Scientist: The target is a DUF718 domain-containing protein from Gammaproteobacteria, possibly just one domain of it, and the binder is a nanobody.

Target sequence: MPHMNIVKFHVNPDNIDNFLDAFKNATLNQGQISAKLVQIAENKFCSIGLWESQSAMDEAMDDMISFLDTIRHMLITISEELGVTDPASGPVLIEHN

Starting nanobody: QVQLVESGGGLVQAGGSLRLSCAASGSISSIRYMGWYRQAPGKQRELVAVITSRGRTYYADSVEGRSTISSDNAKNTVYLQLSSLKPEDTAVYYCNADEFDYSQPWGLISYWGQGTQVTVSS

A model of the two together, with the target as the first chain:
Amino acid sequence: MPHMNIVKFHVNPDNIDNFLDAFKNATLNQGQISAKLVQIAENKFCSIGLWESQSAMDEAMDDMISFLDTIRHMLITISEELGVTDPASGPVLIEHN
Amino acid sequence: QVQLVESGGGLVQAGGSLRLSCAASGSISSIRYMGWYRQAPGKQRELVAVITSRGRTYYADSVEGRSTISSDNAKNTVYLQLSSLKPEDTAVYYCNADEFDYSQPWGLISYWGQGTQVTVSS
């Protein structure tokens, strides 16, 4: 069953270009069908990943952690509770084509 | 489940130095990032420095060349050495730790200390 992960980021304005460059230079993980980065406000972005399955996404976890290490310092705290990332993930239940 | 306690703040003259300490306790084995933020009156909390569990360090431009973040794993303590202090460095400094949340890709669980005041007089 296809699986999606969605992560919101607030990015320090001084680092927006570096943040975009990190995503431009990234490559798809094994089992990742597509990845999109959406700008939702001047310094707010949403990363959207589509995966073949939850297990494919879980197997990519170490590579995703290594990527997060490269951008962590560019991020602004969203809230004390969330910290610097606002994640969600789940199975694709309904798809219109 | 993670507690962070800062120390080492105080009053210092411009050009001086301070070493801030953050002791971590509780369930600390999963911490991925530790770092320091600061908040001056009327401003947003901003990143000062961060260290990853692999030892990579990153610094805000405002403290570039004047700060060093380091860790002592035996004491579960992270340090921020500040030098060539300026009145603009006056703020409450907060320790932060992020634990990786393995249930969510790029998910983090964040912990914060209560802060330590640094005041730099001219």
């Amino acid at each position: 069953m296809p699986h999606m992960n969605i992560v919101k980021f607030h990015v320090n304005p001084d680092n927006i270009d570096n943040f975009l460059d990190a995503f431009k230079n990234a490559t798809l993980n094994q089992g990742q069908i597509s990845a999109k980065l959406v700008q939702i406000a001047e310094n707010k972005f949403c990363s959207i990943g589509l995966w073949e399955s939850q297990s494919a996404m879980d197997e990519a976890m170490d590579d995703m952690i290594s990527f997060l290490d490269t951008i962590r310092h560019m991020l602004i705290t969203i809230s004390e509770e969330l910290g610097v990332t606002d994640p969600a993930s789940g199975p694709v239940l309904i798809e219109h084509n | 489940q993670v507690q962070l306690v800062e120390s080492g703040g105080g009053l210092v003259q411009a050009g001086g130095s301070l070493r801030l300490s953050c002791a971590a306790s509780g369930s600390i084995s999963s911490i991925r990032y530790m770092g320091w933020y600061r908040q001056a009156p009327g401003k947003q909390r901003e990143l000062v420095a961060v260290i990853t569990s692999r030892g990579r360090t990153y610094y805000a431009d405002s403290v570039e060349g004047r700060s060093t973040i380091s860790s002592d794993n035996a004491k579960n303590t992270v340090y921020l050495q500040l030098s060539s202090l300026k009145p603009e460095d006056t703020a409450v400094y907060y320790c932060n730790a992020d634990e990786f949340d393995y249930s969510q890709p790029w998910g983090l669980i964040s912990y914060w200390g209560q802060g330590t005041q640094v005041t730099v007089s001219s």

Where is the site?

Colleague: It spans a helical stretch from target Met57 to His73, plus neighbouring strands and loops. The binder's CDR1 meets target Ile65 and Asp69, CDR2 lies against His73, and CDR3 reaches from Arg72 into a hydrophobic patch around Val7 and Met64. Numbering is sequential along each chain, without an antibody scheme. All structures and binding effects here are computed, not measured.

Scientist: How do F100Y, Y102R and P105A together affect recognition of the target?

Colleague: Predicted recognition is essentially the same, so the starting design stays. Binder Tyr100 adds contact with target Leu68, and Arg102 trades target Ile65 for a salt bridge to Asp62. The smaller Ala105 loses target Met61, and framework contacts with target Glu80 thin out. Gains and losses may cancel.

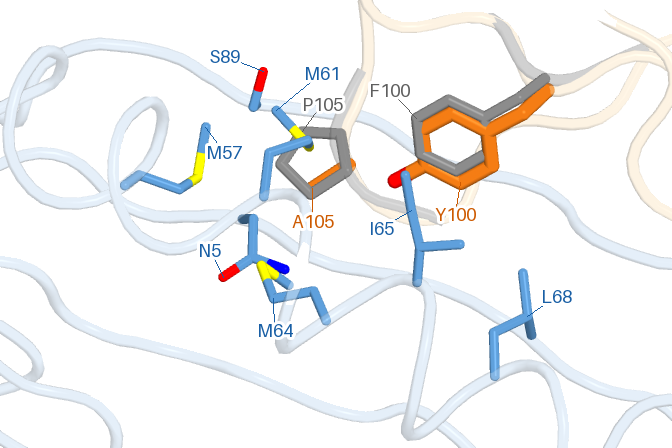
P105A and F100Y near target Met57, Met61, Ile65 and Leu68, with old side chains gray, new ones orange and target residues blue. These views use one predicted model apiece and draw its polar contacts as dashes; the text follows the consensus of the predictions, so the two can differ.

Scientist: S103T with Q104L: keep or toss?

Colleague: Toss; predicted binding worsens. Binder position 103 only grazes the target either way. Leu104 still rests on target Pro87 and Ala88, but lacks glutamine's amide and loses the hydrogen bonds to Ser89, which is the likely cost.

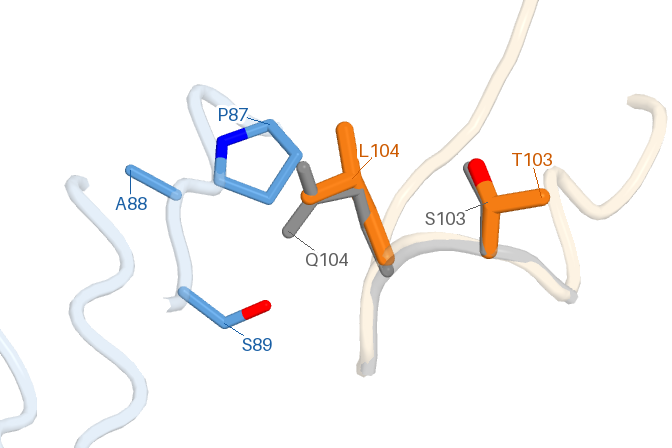
Q104L and S103T beside target Pro87, Ala88 and Ser89.

Scientist: Do Y33H and V50F make it bind better?

Colleague: No, it is predicted to bind far worse. Binder His33 keeps a hydrogen bond to target Asp69 and contact with Arg72, but loses tyrosine's packing against Leu68 and Asp69 and its bond to the Asp69 backbone. Binder Phe50 newly reaches target Arg72, apparently without compensating.

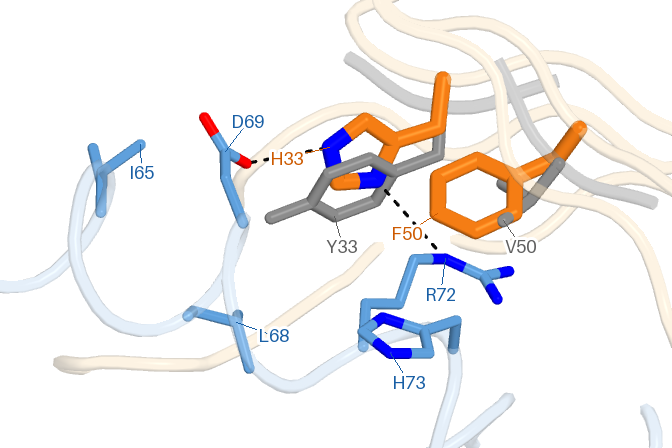
Y33H and V50F with target Leu68, Asp69, Arg72 and His73.

Scientist: Any binding benefit from Y58T, D98Q and Q104Y?

Colleague: None; they are a large predicted liability. The mutant cannot be placed reliably, so its contacts are unknown. Beforehand, binder Tyr58 lies on target His73, Asp98 pairs with target Arg72, and Gln104 bonds to target Ser89. Removing the charge opposite Arg72 is one plausible cause.

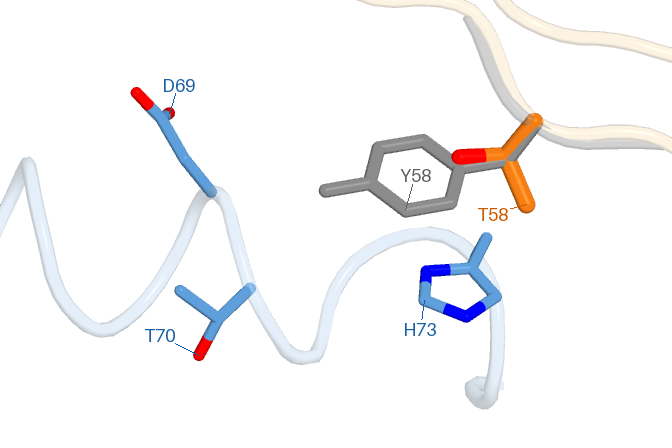
Y58T, laid onto the earlier design's pose, near target Asp69, Thr70 and His73.

Scientist: Could you explain what R56S and W106M do to recognition?

Colleague: Predicted recognition improves, making this the best design so far. Binder position 56 has no stable target contact before or after. Met106 retains target Val7, Met64 and Phe67 and the backbone bond to Thr85, while giving up tryptophan's contacts with Phe9, Phe23 and Leu68 and its bond to Met64. A flexible side chain might fit more easily, but the contacts don't explain the gain.

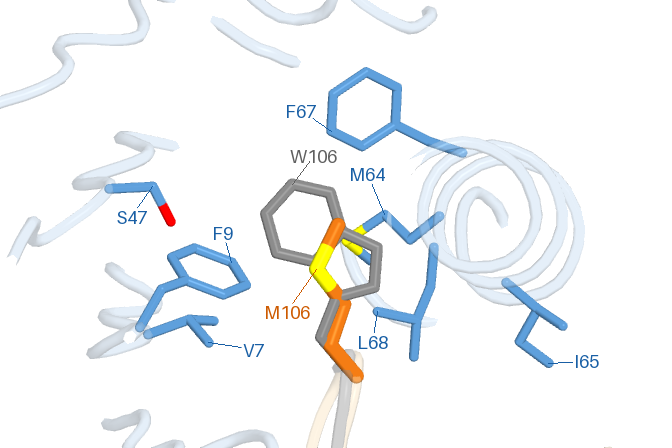
W106M among target Val7, Phe9, Met64, Phe67 and Leu68.

Scientist: On that new base, keep or toss Y102F with Q104R?

Colleague: Toss; modelled binding weakens. Binder Tyr102 only brushes target Met61 here, and Phe102 makes no lasting contact. Arg104 keeps target Pro87 but loses Ala88 and the Ser89 hydrogen bonds, suggesting that glutamine's length and amide suit this strand.

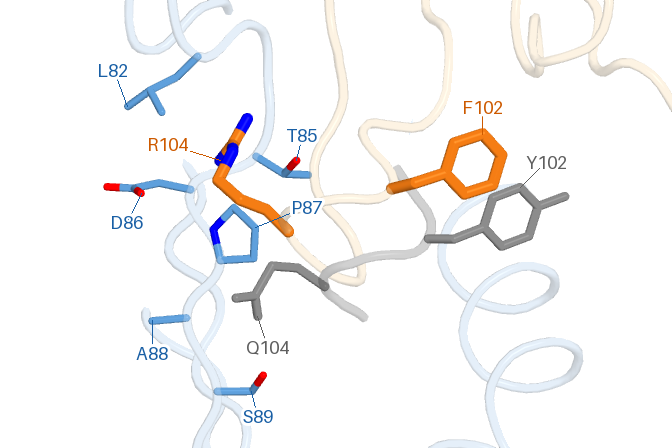
Q104R and Y102F with target Pro87, Ala88 and Ser89.

Scientist: Does binding go up with Q104F, P105F and M106P?

Colleague: No, it is predicted to fall sharply. Binder Phe104 loses the bonds to target Ser89, and Phe105 trades target Met57 for Ile65. Pro106 keeps the backbone bond to target Thr85 but no longer reaches Met64 or Phe67, probably leaving the hydrophobic patch underfilled.

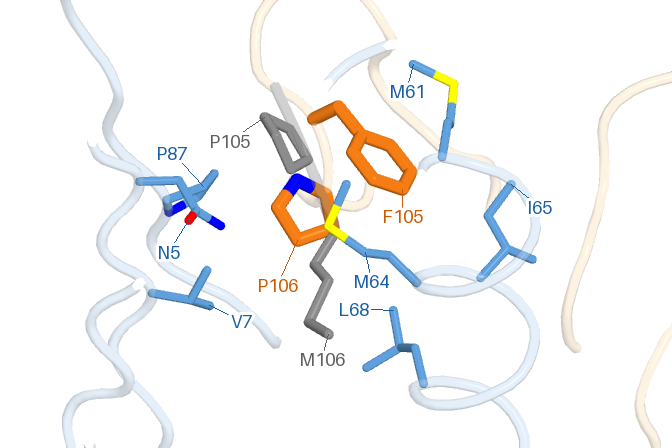
M106P and P105F near target Val7, Met61, Met64 and Pro87.

Scientist: Is there any benefit from D98E, F100W and P105D?

Colleague: None; computed binding is far worse, with no dependable pose. Binder Asp105 would put a charge where proline sits among target Met57, Met61 and Met64. Glu98 keeps its charge but lengthens the partner of target Arg72, and Trp100 adds bulk. Any of these could contribute.

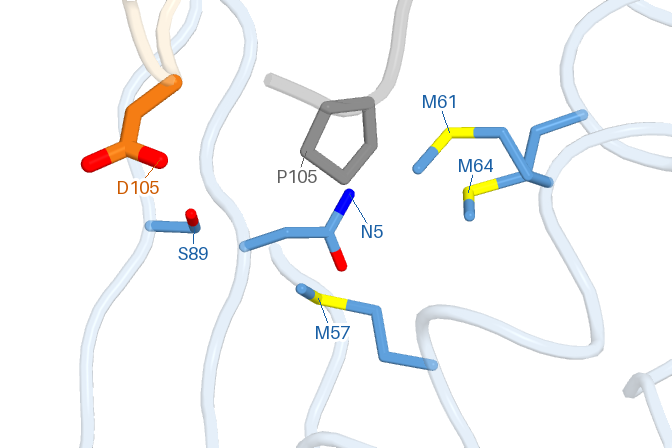
P105D, laid onto the earlier design's pose, near target Met57, Met61 and Met64.

Scientist: How does recognition respond to I28T and F100P?

Colleague: It is predicted to improve, and this becomes the best design so far. Binder position 28 makes no steady contact either way. Pro100 keeps target Ile65 and releases Met61, while binder Tyr102 now settles against that methionine and hydrogen-bonds to target Asp62. Proline may shape the loop favourably, though neither edit is tested alone.

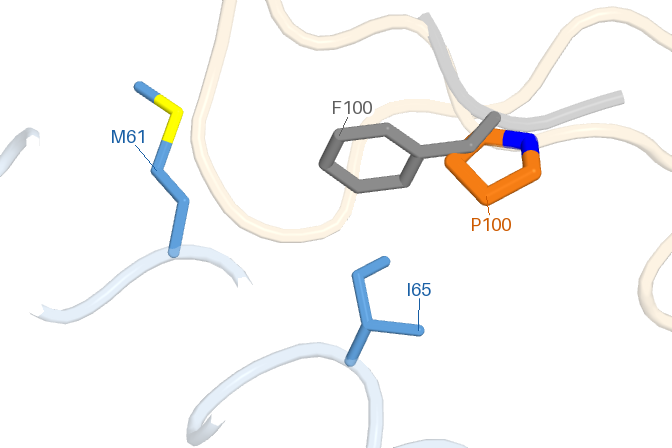
F100P beside target Met61 and Ile65.

Scientist: Adding Y33V and N96Y to that: keep or toss?

Colleague: Toss; expected binding drops. Binder Val33 touches target Arg72 but loses Leu68 and Asp69. Binder Tyr96 loses asparagine's hydrogen bond to Arg72, and the bond from binder Tyr37 goes too. The polar network on this helix appears to suffer.

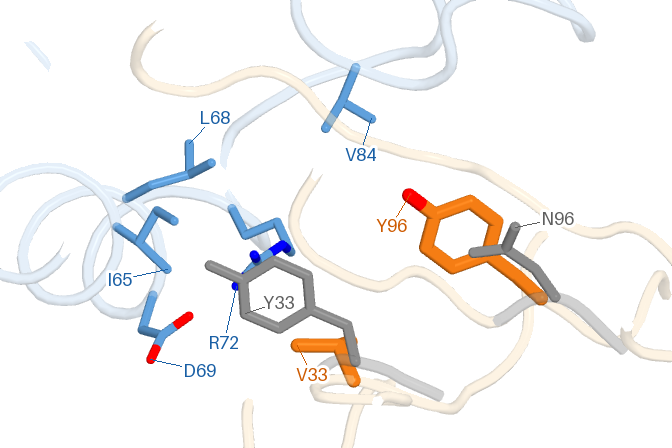
Y33V and N96Y with target Leu68, Asp69, Arg72 and Val84.

Scientist: Do R32S, D98Y and L108K strengthen binding?

Colleague: No, predicted binding is much weaker, and no trustworthy pose emerges. The edits remove the binder's charged partners for target Asp69 and Arg72, and put lysine where leucine meets target Leu68. Each is chemically unpromising, but their effects cannot be separated.

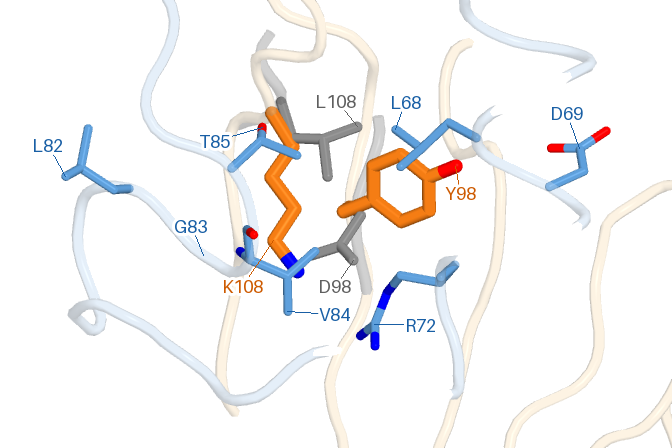
L108K and D98Y, laid onto the earlier design's pose, near target Leu68, Arg72 and Val84.

Scientist: Anything to gain from Y33G and R54L?

Colleague: Nothing; they carry a large predicted penalty. Binder position 54 has no settled contact in either form. Gly33, lacking a side chain, loses all of tyrosine's contacts, and binder Tyr37 and Asn96 stop bonding to target Arg72. The tyrosine ring may help position that arginine.

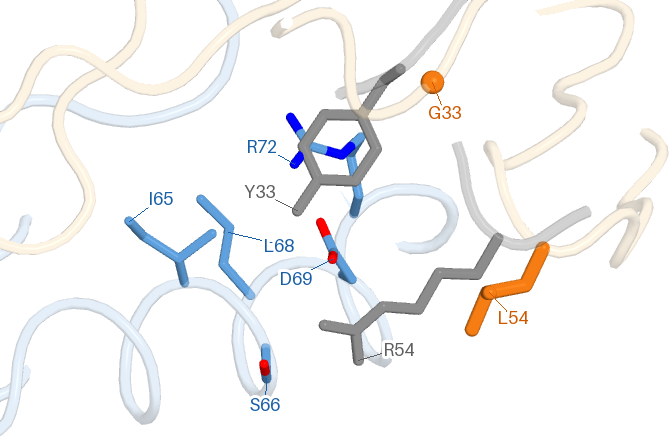
Y33G and R54L with target Leu68, Asp69 and Arg72.

Scientist: What is the effect of Y33L and N96F on recognition?

Colleague: Modelled recognition suffers. Binder Leu33 still lies against target Asp69 and Arg72, and binder Phe96 touches Arg72, but neither side chain can hydrogen-bond. Nonpolar contact seems a poor substitute beside these charged residues.

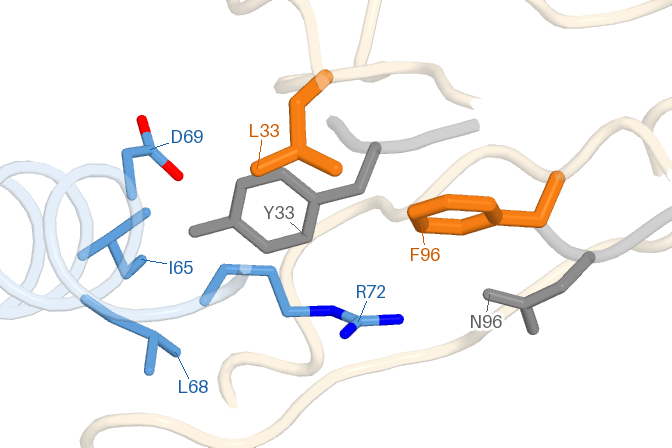
Y33L and N96F near target Leu68, Asp69 and Arg72.

Scientist: G107N plus S110N: keep or toss?

Colleague: Toss; predicted binding worsens greatly. Both original residues only skim the target. Asn107 now touches target Pro87 and Asn110 bonds to the backbone of target Leu82, but binder Tyr33 loses target Leu68 and a bond to Asp69, and binder Leu47 leaves target His73. Replacing the flexible glycine may shift how the binder sits.

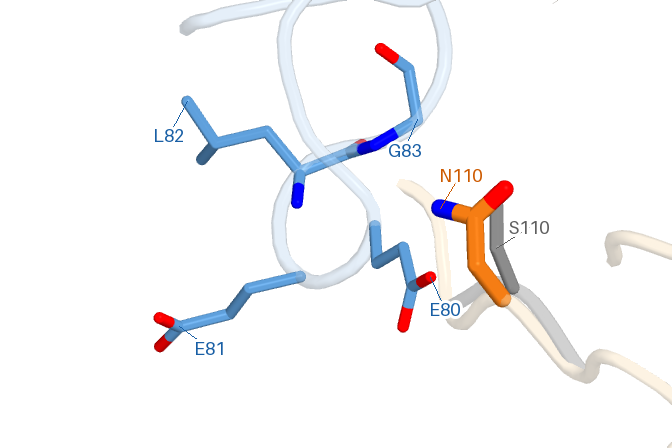
S110N beside target Glu80, Glu81, Leu82 and Gly83.

Scientist: Does the mutant with N96H and D98L bind better?

Colleague: No, it is expected to bind worse. Binder His96 hardly reaches target Arg72, and Leu98 rests on target Val84 instead. The arginine thus loses both a hydrogen bond and a salt bridge, which the new packing apparently cannot repay.

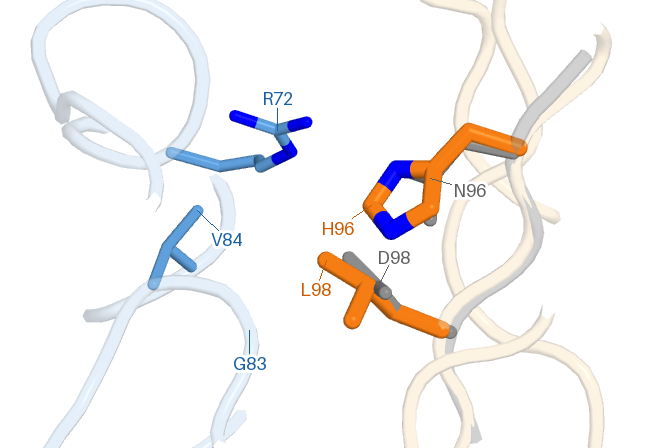
D98L and N96H near target Arg72, Gly83 and Val84.

Scientist: Any binding benefit from Y33I, Y58E and D98S?

Colleague: None; the predicted loss is large. Binder Ile33 loses target Leu68 and Asp69, though Glu58 still touches target His73. Ser98 offers target Arg72 a hydrogen bond in place of a salt bridge, and binder Tyr37 and Asn96 let go of that arginine. The weakened polar network probably matters.

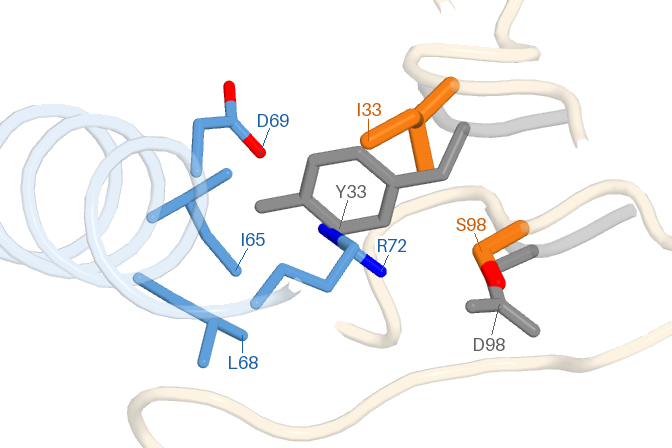
Y33I and D98S with target Leu68, Asp69 and Arg72.

Scientist: I wonder how P105F and L108Y affect recognition.

Colleague: It suffers badly in the prediction, although both rings add contacts. Binder Phe105 reaches target Trp51, and Tyr108 gains target Arg72, Val84 and hydrogen bonds to Asp69. Meanwhile binder Tyr33 loses target Leu68 and a bond to Asp69, so the two tyrosines may compete for one surface.

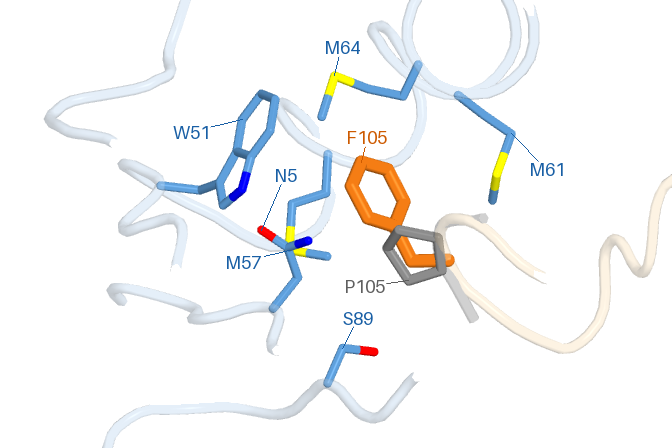
P105F among target Asn5, Trp51, Met57, Met61 and Met64.

Scientist: Keep or toss R32N with L108T?

Colleague: Toss; computed binding is far worse. Binder Asn32 hydrogen-bonds to target Asp69 and Arg72 but gives up the Asp69 salt bridge and Ile65 packing. Thr108 leaves target Leu68 for Leu82 and Val84. Binder Tyr33 also loses its bonds to Asp69, so the new contacts seem to displace more useful ones.

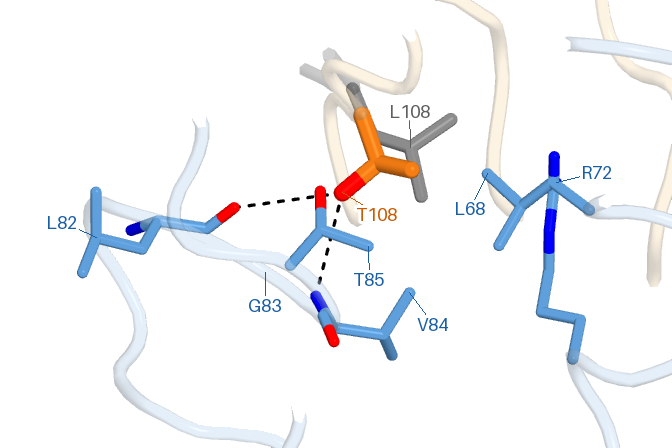
L108T near target Leu68, Arg72, Leu82 and Val84.

Scientist: Do P100I, Y102R and M106Y make it bind better?

Colleague: Yes, predicted binding goes up, and these edits are kept. Binder Ile100 maintains contact with target Ile65. Arg102 stays on target Met61 and turns the hydrogen bond with Asp62 into a salt bridge. Tyr106 keeps methionine's contacts and adds target Leu68. Charge pairing and fuller packing may both help, but Y102R also appears in the earlier neutral mutant, so the bridge alone is no guarantee.

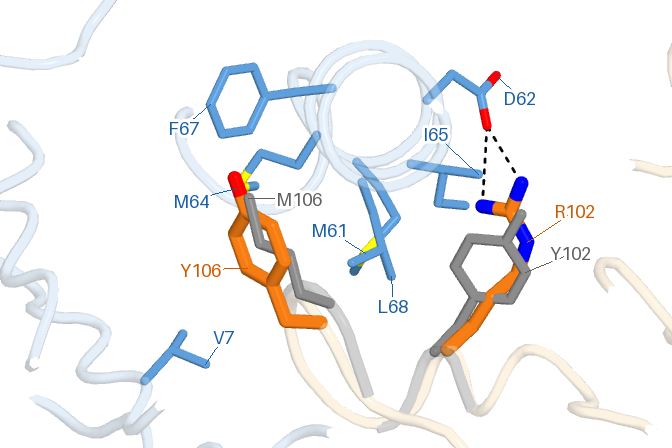
M106Y and Y102R with target Val7, Met61, Asp62, Phe67 and Leu68.

Scientist: Which design is best overall?

Colleague: That one, which is predicted to bind far better than the start and has a confidently modelled interface. Its net edits are I28T, R56S, F100I, Y102R and W106Y.

Final sequence: QVQLVESGGGLVQAGGSLRLSCAASGSTSSIRYMGWYRQAPGKQRELVAVITSRGSTYYADSVEGRSTISSDNAKNTVYLQLSSLKPEDTAVYYCNADEIDRSQPYGLISYWGQGTQVTVSS

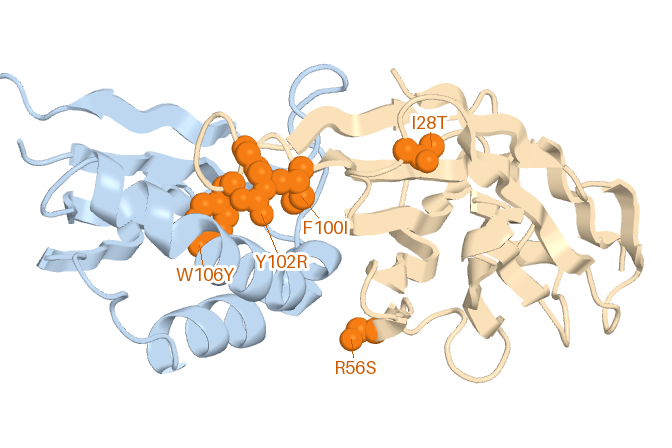
The whole final complex, with the target pale blue, the binder pale orange and side chains that differ from the start as orange spheres.

Scientist: What does this target want from a binder?

Colleague: Every mutant combines edits, so preferences at single positions are inferences. The predictions favour a polar network around target Asp69 and Arg72: binder Arg32 and Asp98 supply opposite charges, Tyr33 both packs and hydrogen-bonds, and Tyr37 and Asn96 bond to the arginine. They also favour binder Gln104 against the target strand at Ser89, and Leu108 on target Leu68.

The hydrophobic patch appears to suit a sizeable, largely nonpolar residue at binder position 106, with methionine and tyrosine both featuring in improved designs. Nearby, the predictions favour a compact residue at 105, nonpolar contact from 100 to target Ile65, and a partner at 102 for target Asp62.

They disfavour replacing binder Tyr33, stripping target Arg72 of its partners, and putting bulk or charge at binder position 105. Extra contacts from binder positions 107 to 110 also look like a poor trade when they loosen Tyr33's hold on the helix.